# Reviewing an antibody Fv against a Bacteroidota cytochrome c

Target cytochrome c: MERGAIIYKDFCNQCHRPTGKGIGRSFPPLAGSDYLMNKRTESIRGVKYGQQGEIVVNGKIYNGVMAPMGLSDQEVVDVMNYVMNSWGNEQDEIVTLEEVSSITKE

Starting Fv: VH: QVQLVQSGAEVKKPGASVKVSCKASGYTLSRYMLHWVRQAPGQGLEWMGWIFQRIRNTNYAQKVQGRVTMTADTSTSTAYMDLRSLRSDDTAVYYCARGSDDTEIDVWGQGTTVTVSS VL: DIVMTQTPLSLSVTPGQPASISCKSSQSLVDDFGITFLYWYLQKPGQPPQLLIYEASKRFSGVPDRFSGSGSGTDFTLKISRVEAEDVGIYYCMQYFDYPITFGQGTKVEIK

A model of the two together, with the target as the first chain:
Amino acid sequence: MERGAIIYKDFCNQCHRPTGKGIGRSFPPLAGSDYLMNKRTESIRGVKYGQQGEIVVNGKIYNGVMAPMGLSDQEVVDVMNYVMNSWGNEQDEIVTLEEVSSITKE
Amino acid sequence: QVQLVQSGAEVKKPGASVKVSCKASGYTLSRYMLHWVRQAPGQGLEWMGWIFQRIRNTNYAQKVQGRVTMTADTSTSTAYMDLRSLRSDDTAVYYCARGSDDTEIDVWGQGTTVTVSS
Amino acid sequence: DIVMTQTPLSLSVTPGQPASISCKSSQSLVDDFGITFLYWYLQKPGQPPQLLIYEASKRFSGVPDRFSGSGSGTDFTLKISRVEAEDVGIYYCMQYFDYPITFGQGTKVEIK
Repeated sequence: MERGAIIYKDFCNQCHRPTGKGIGRSFPPLAGSDYLMNKRTESIRGVKYGQQGEIVVNGKIYNGVMAPMGLSDQEVVDVMNYVMNSWGNEQDEIVTLEEVSSITKE
Repeated sequence: QVQLVQSGAEVKKPGASVKVSCKASGYTLSRYMLHWVRQAPGQGLEWMGWIFQRIRNTNYAQKVQGRVTMTADTSTSTAYMDLRSLRSDDTAVYYCARGSDDTEIDVWGQGTTVTVSS
Repeated sequence: DIVMTQTPLSLSVTPGQPASISCKSSQSLVDDFGITFLYWYLQKPGQPPQLLIYEASKRFSGVPDRFSGSGSGTDFTLKISRVEAEDVGIYYCMQYFDYPITFGQGTKVEIK
């Protein structure tokens, strides 16, 4: 949680805001995000390798580009566990280094 | 104290390019979005785009897409806006402006006057 | 693009009197969390813009309490309870709800 919060502040905060609520139609929320919780592998892949194309978050379409951030696999573990357990989000299983390491670009 | 200090005024001919610099002090340039906004003489404010250097990402307004490049040099704490293929309607004061932790655009440079005339 | 329309475009005020500036957006600026992405700036003569109000109604640090913002959805108002000489300049509303970021045309406030 503490390591993940530092990474979030450095890499995610400017787009998704400190509260994880996003910015209007420009950047989707992470707080209460059905995409984050229901598309776990895609969410991790997006952080690891970047994300583009259309996604649906809480019934709204987002079609922006999230650039690859250059995080190590451990840093991806740390930030994913932070966002999946912040702002009222609760994950069933923690994100592990093995899980992140096994996720490929496609 | 957070400050943005911009390069001096420029006079250019149509078809030329201009590169405006924006030196940041009092904070880490790469950790915050830096916006560029321009103001034509006697006109309102027009957003041009932003750079977020930490993740090497940019977002350009469609009206300048293809003609603008925004970069940053973290070693000198200086951002640059390069506008190519200048036209007379690019005559404006160009501002850099920083997004805060809460993404408010809160600190502005003093502005750089760019005049494009034949 | 979200169009921001300000009225009036020019305002001449006796010192110490109130002023009111309207900003209308072409679509709602409120998200599902109730956050309003509407901002007010003042550009004093010869200066860059300075932030006055964020999230429609919240005063930025150091802004005098004679400035207040209100509104919902698409209709917003900036009020100055008692205009002072230092309040002269052009006031802009801005939206950061969707790209491109857009500004109103500006409202010039002058002292009579």

Numbering is sequential along each chain. Binder residues carry a VH or VL label, and unlabelled residues are the target's.

VH surrounds helical Gln14 and reaches Asp10, Phe11, Ala67 and Met69. VL mainly covers the loop from Arg17 to Pro29 and forms a salt bridge with Lys60. All structures and binding changes here are computed predictions, not measurements. Each variant is built on and compared with the incumbent, the best design so far.

## VH Tyr32 to Thr, VL Glu55 to Trp

With VH Tyr32 to Thr and VL Glu55 to Trp, predicted affinity decreases sharply. The tyrosine lies against Gln14, and the glutamate pairs with Arg17. Losing the ring or the charge could matter, but the variant cannot be placed reliably on the target, so the cause stays open.

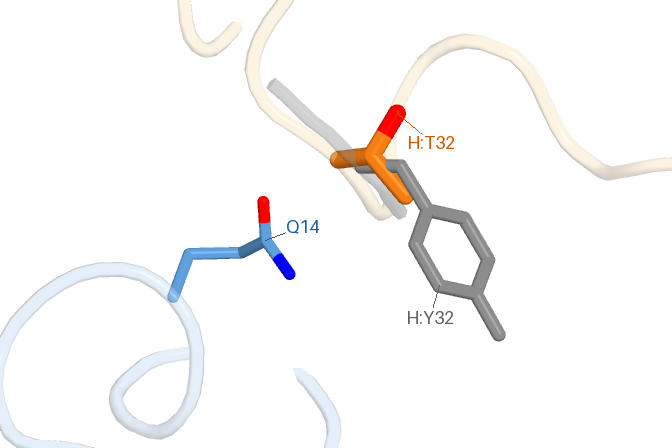
VH Tyr32 to Thr beside Gln14, with the old side chain gray, the new one orange and the target blue. The close-ups each come from a single predicted structure, whose polar contacts are dashed; the discussion ignores those that don't recur across predictions.

## VH Phe52 to Asn, VL Tyr96 to Trp

Changing VH Phe52 to Asn and VL Tyr96 to Trp brings a large predicted loss. The original rings meet Gln14 and Ile23, respectively. No dependable complex emerges to show whether lost packing or added bulk is responsible.

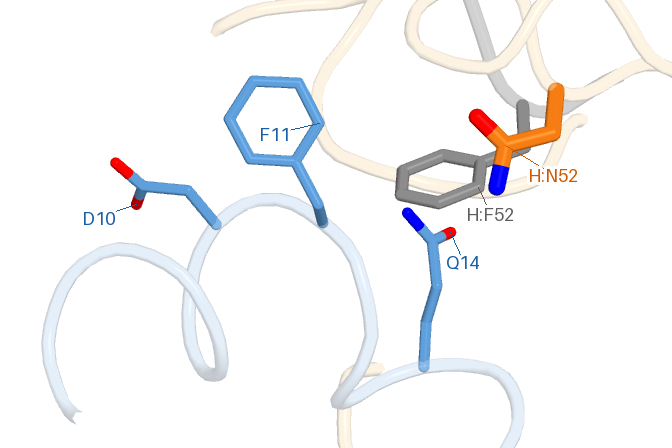
VH Phe52 to Asn, with Asp10, Phe11 and Gln14.

## VH Asn57 to Gln

VH Asn57 to Gln is predicted to boost binding. Glutamine keeps the contact with Ala67 and adds hydrogen bonds to the backbone of Val65 and Ala67. Its extra methylene probably brings the amide within reach of that loop. This variant becomes the incumbent.

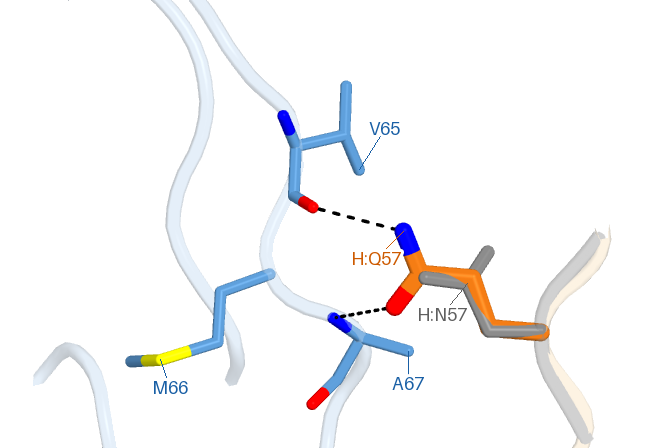
VH Asn57 to Gln, with Val65, Met66 and Ala67.

## VH Arg54 to Leu, VL Tyr99 to Ile

VH Arg54 to Leu with VL Tyr99 to Ile leaves predicted affinity about level. In the incumbent, the arginine rests on Phe11 without its starting salt bridge to Asp10, and leucine touches both. Isoleucine keeps a backbone hydrogen bond to Ser26 but gives up packing on Ser26 and Phe27. VH Trp50 replaces VH Met33 against Phe27, perhaps compensating. Neither mutation is kept.

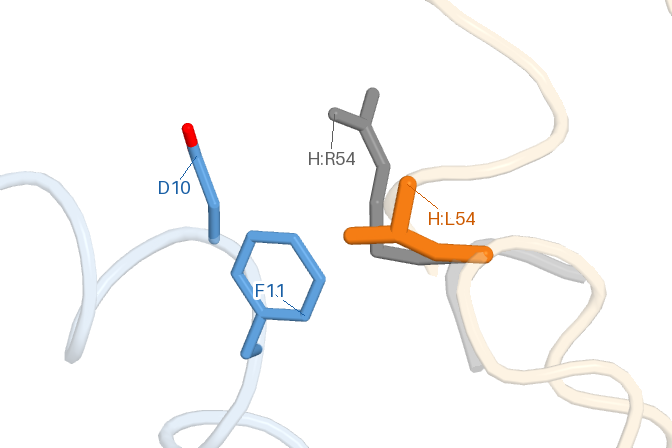
VH Arg54 to Leu, with Asp10 and Phe11.

## VH Arg54 to Ile, VH Thr103 to Tyr

For VH Arg54 to Ile plus VH Thr103 to Tyr, predicted affinity is lower. Isoleucine still meets Phe11, but tyrosine finds no stable contact where threonine fits against Gln14 and Ile23. VH Tyr32 and VH Ser100 also lose Gln14 contacts, suggesting that the larger ring unsettles its surroundings.

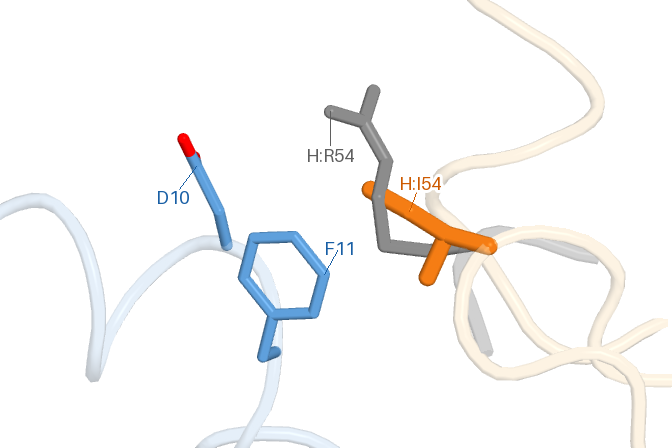
VH Arg54 to Ile, with Asp10 and Phe11.

## VH Tyr32 to Ser, VL Phe97 to Asp

Together, VH Tyr32 to Ser and VL Phe97 to Asp are predicted to diminish binding. Serine only grazes Gln14. Aspartate gains a salt bridge with Arg25 but gives up the ring's contact with Gly24. The new charge pair apparently cannot make up for the packing lost across both sites.

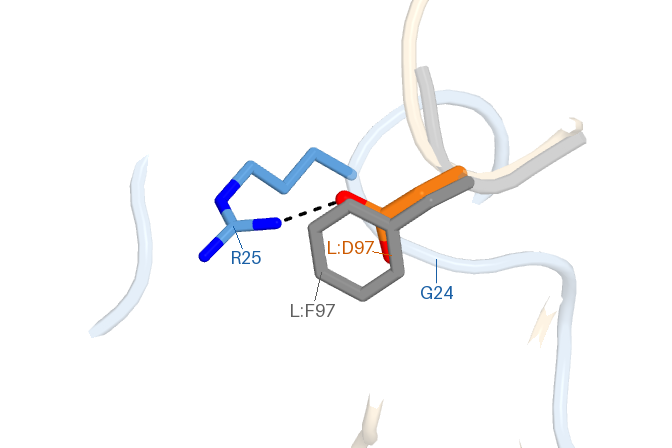
VL Phe97 to Asp, with Gly24 and Arg25.

## VH Phe52 to Thr, VL Ile35 to Ala

After VH Phe52 to Thr and VL Ile35 to Ala, predicted affinity is far lower. Threonine reaches Gln14 but not Phe11, whereas the incumbent's ring spans both. Alanine loses the contact with Lys21. Trimming nonpolar surface from both chains may explain the size of the drop.

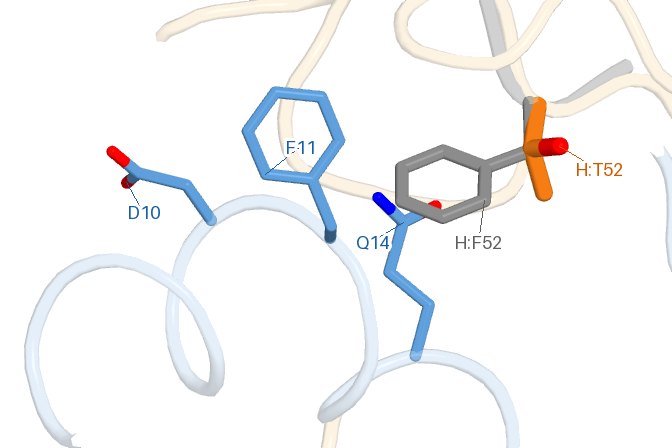
VH Phe52 to Thr, with Asp10, Phe11 and Gln14.

## VH Met33 to Ser, VH Gly99 to Ser

VH Met33 to Ser and VH Gly99 to Ser make little difference to predicted binding. VH Ser33 keeps the backbone hydrogen bond to Gln14 and trades packing on Gln14 and Phe27 for a side-chain bond to Gln14. VH Ser99, like glycine, hardly reaches the target. The incumbent stays.

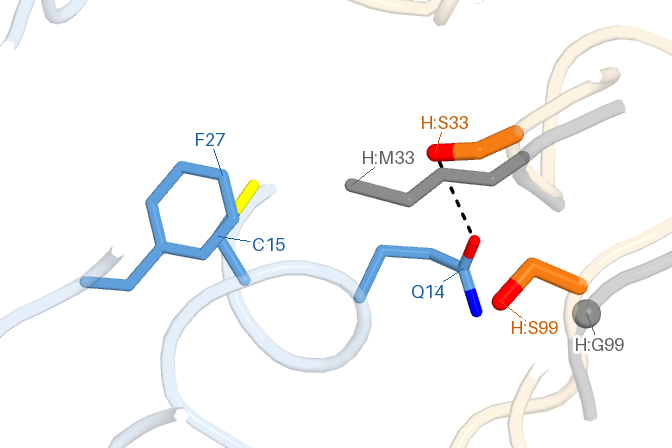
VH Met33 to Ser and VH Gly99 to Ser, with Gln14, Cys15 and Phe27.

## VH Ile55 to Val, VH Gly99 to Glu

Pairing VH Ile55 to Val with VH Gly99 to Glu gives a predicted loss. The shorter valine retains Met69 but misses Phe11. Glutamate forms a salt bridge with Arg17, while VH Asp102 loses its backbone bond there and VH Thr103 leaves Gln14 and Ile23. Either mutation could be responsible.

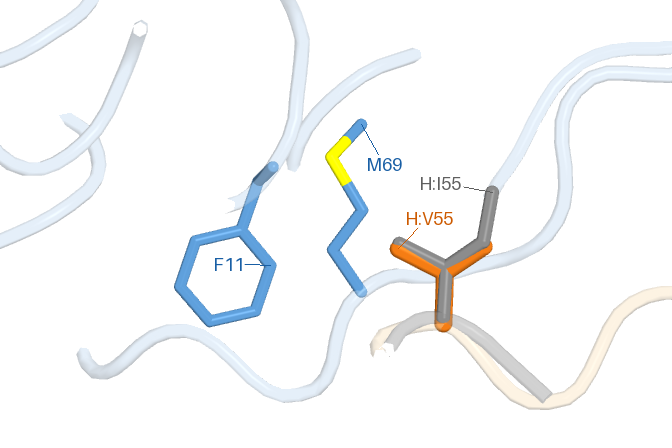
VH Ile55 to Val, with Phe11 and Met69.

## VH Met33 to Leu, VH Phe52 to Thr

With VH Met33 to Leu and VH Phe52 to Thr, predicted affinity decreases. Leucine merely brushes Gln14 and Cys15, losing methionine's packing and backbone bond. Threonine adds a hydrogen bond to Gln14 but loses Phe11, and the exchange appears insufficient.

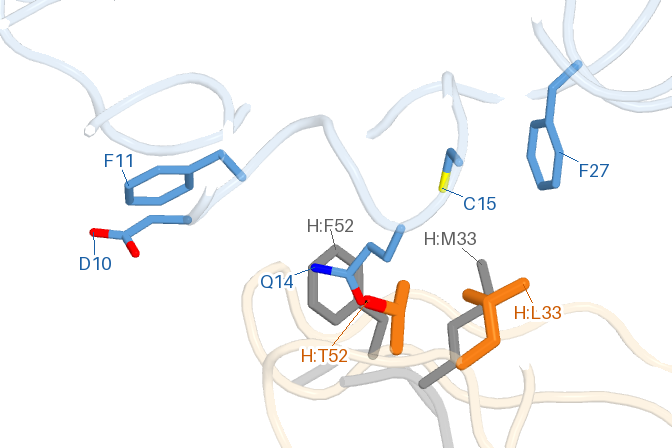
VH Met33 to Leu and VH Phe52 to Thr, with Phe11, Gln14, Cys15 and Phe27.

## VL Phe33 to Tyr, VL Tyr99 to Leu

VL Phe33 to Tyr with VL Tyr99 to Leu leaves predicted binding essentially unchanged. The new tyrosine stays on Lys21 and Pro29 and adds a hydrogen bond to the Ala31 backbone. Leucine holds Ser26 but loses Phe27, which VH Trp50 picks up. The effects may be small or may cancel, and neither mutation is kept.

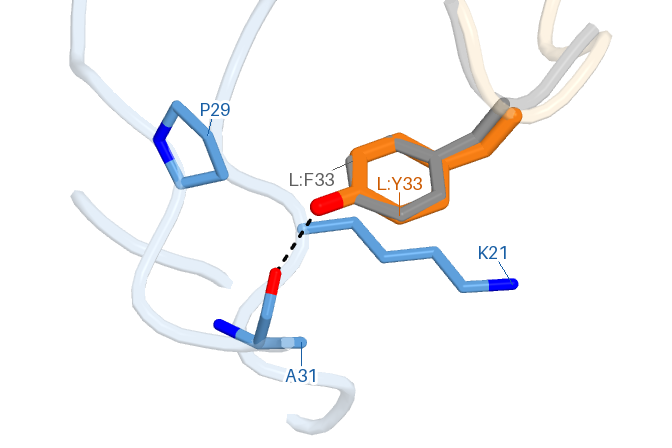
VL Phe33 to Tyr, with Lys21, Pro29 and Ala31.

## VH Arg54 to Tyr

On its own, VH Arg54 to Tyr is predicted to diminish binding. Tyrosine touches Asp10 as well as Phe11, but VH Phe52 loses its own contact with Phe11. The added ring plausibly disrupts its neighbour's more useful packing.

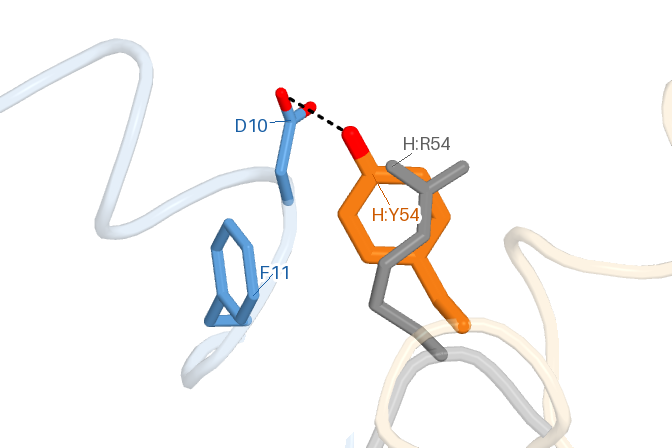
VH Arg54 to Tyr, with Asp10 and Phe11.

## VH Met33 to Leu, VL Tyr99 to Val

With VH Met33 to Leu and VL Tyr99 to Val, predicted affinity holds roughly steady, and the incumbent stays. Here leucine keeps both the packing and the backbone bond at Gln14, suggesting that its earlier retreat depends on the accompanying VH Phe52 mutation. Valine retains only the backbone bond to Ser26, and VH Trp50 again covers Phe27.

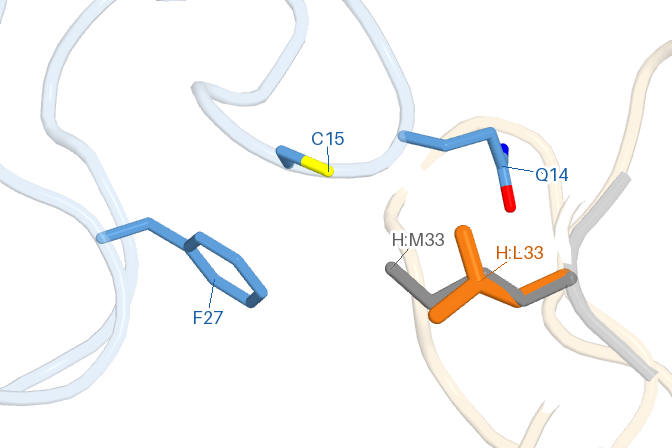
VH Met33 to Leu, with Gln14, Cys15 and Phe27.

## VH Phe52 to Thr

VH Phe52 to Thr alone produces a predicted loss. Threonine still touches Gln14, but the Phe11 contact disappears, and VH Tyr32, VH Met33 and VH Ser100 each lose a Gln14 interaction. The ring therefore seems both to cover Phe11 and to help seat Gln14 among the VH loops.

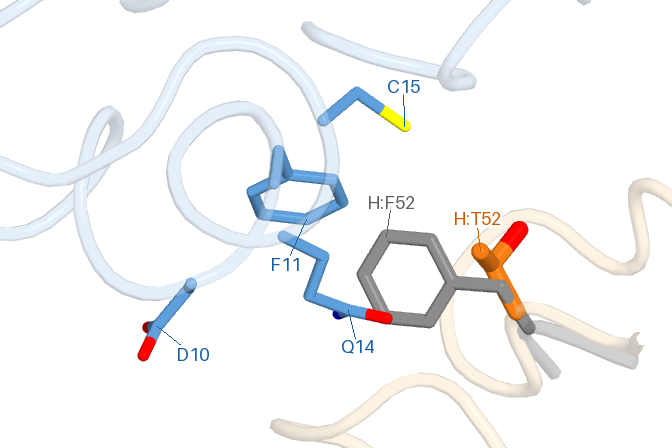
VH Phe52 to Thr, with Asp10, Phe11, Gln14 and Cys15.

## VL Asp31 to Trp

VL Asp31 to Trp has no clear effect on predicted affinity. Aspartate scarcely touches Lys21, whereas tryptophan lies against Gly24, Arg25 and Lys60 and hydrogen-bonds to Tyr62 and the Gly24 backbone. These richer contacts do not explain the flat result, and the mutation is not kept.

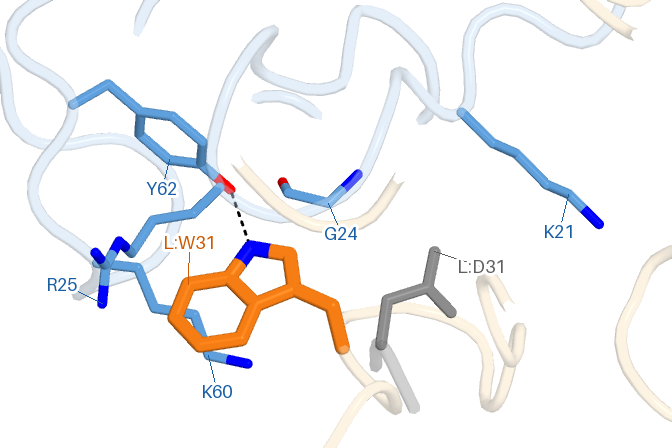
VL Asp31 to Trp, with Lys21, Gly24, Arg25, Lys60 and Tyr62.

## VH Arg54 to Gln, VH Gly99 to Gln

With VH Arg54 to Gln and VH Gly99 to Gln, predicted affinity increases. VH Gln54 sits against Asp10 and Phe11 and bonds to the Asp10 backbone. VH Gln99 hydrogen-bonds with Gln14 through both backbone and side chain, where glycine barely makes contact. Neutral amides may suit these backbone groups well enough to offset VH Thr103 leaving Gln14 and Ile23. Neither mutation can be credited alone, and both enter the incumbent.

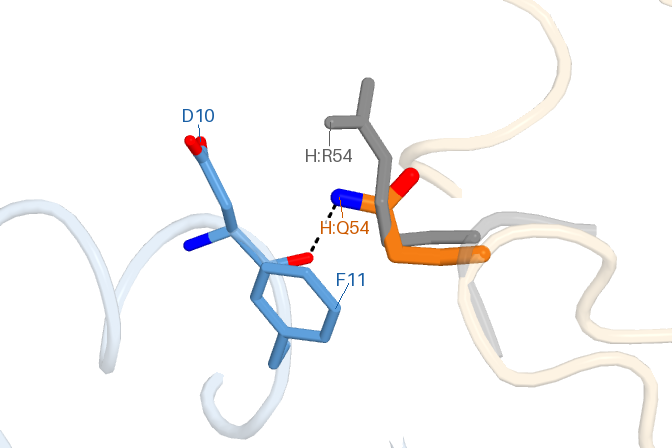
VH Arg54 to Gln, with Asp10 and Phe11.

## VH Gln54 to Tyr

Changing VH Gln54 to Tyr lowers predicted affinity. Packing on Asp10 and Phe11 remains, but the bond to the Asp10 backbone goes. VH Phe52 again loses Phe11, strengthening the inference that the two rings interfere.

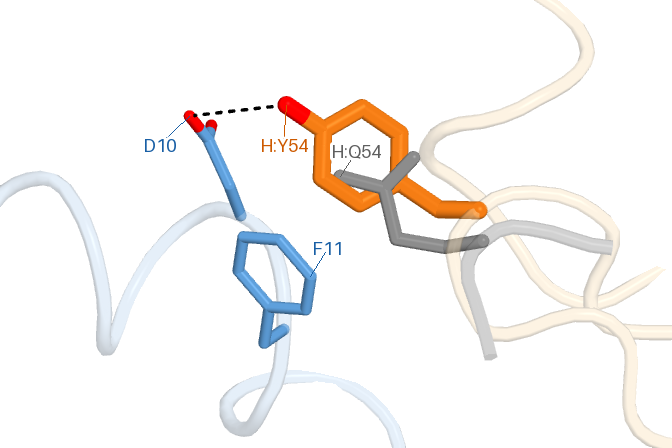
VH Gln54 to Tyr, with Asp10 and Phe11.

## VH Tyr32 to His, VL Tyr99 to Asn

VH Tyr32 to His with VL Tyr99 to Asn yields a predicted gain, and both are carried forward. Histidine preserves ring packing on Gln14. Asparagine trades packing on Ser26 and Phe27 for a backbone bond to Ser26. VH Thr103 now meets Arg17 and Ile23, although several hydrogen bonds lapse, including that from VH Gln54 to Asp10. These mixed changes do not clearly explain the gain.

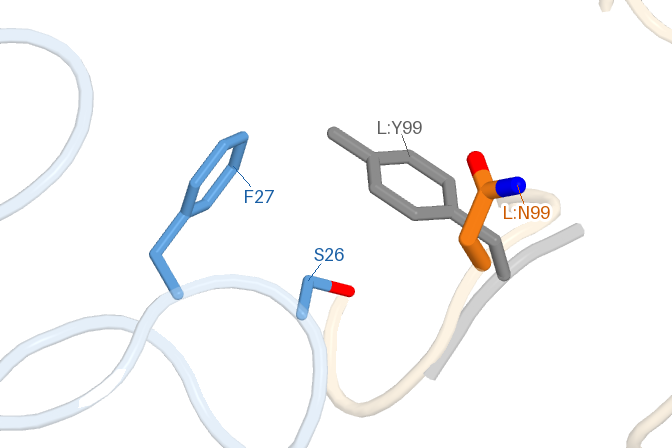
VL Tyr99 to Asn, with Ser26 and Phe27.

## The resulting design

The best design combines VH Tyr32 to His, VH Arg54 to Gln, VH Asn57 to Gln, VH Gly99 to Gln and VL Tyr99 to Asn. Its predicted affinity is far higher than the starting Fv's, and its interface is modelled with confidence.

Final Fv: VH: QVQLVQSGAEVKKPGASVKVSCKASGYTLSRHMLHWVRQAPGQGLEWMGWIFQQIRQTNYAQKVQGRVTMTADTSTSTAYMDLRSLRSDDTAVYYCARQSDDTEIDVWGQGTTVTVSS VL: DIVMTQTPLSLSVTPGQPASISCKSSQSLVDDFGITFLYWYLQKPGQPPQLLIYEASKRFSGVPDRFSGSGSGTDFTLKISRVEAEDVGIYYCMQYFDNPITFGQGTKVEIK

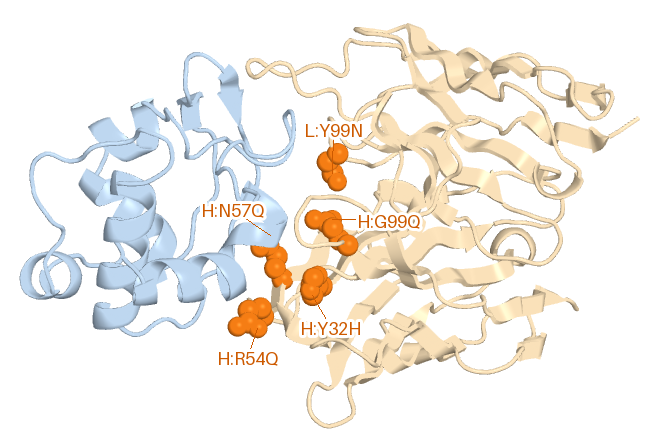
The final complex, with the target pale blue, the binder pale orange and the mutated side chains as orange spheres.

## What this target wants from a binder

The predictions favor a close fit around Phe11 and Gln14. VH Phe52 spans both, and every variant replacing it fares worse. A ring at VH position 32 and isoleucine at VH position 55 also appear preferable, though that evidence comes from paired mutations. VH position 33 tolerates serine or leucine in variants that preserve its backbone bond to Gln14.

Around this core, the predictions favor neutral amides long enough to reach the target's backbone. VH Gln57, facing Val65 and Ala67, is the clearest case, while VH Gln54 and VH Gln99 are supported as a pair.

Along the Lys21 to Pro29 loop, the favored design keeps nonpolar packing from VL Phe33, VL Ile35, VL Phe37, VL Tyr96 and VL Phe97. VL position 99 needs no ring, perhaps because its backbone bonds to Ser26 and VH Trp50 can cover Phe27. The model also pairs VH Arg31 with Asp10, VH Asp101 with Lys9, VH Asp102 with Arg17 and VL Asp32 with Lys60, although no variant tests these binder residues.

The predictions argue against tyrosine at VH position 54 and, less certainly, at VH position 103. They also discourage giving up established packing for a new salt bridge, since both variants that make this trade have lower predicted affinity.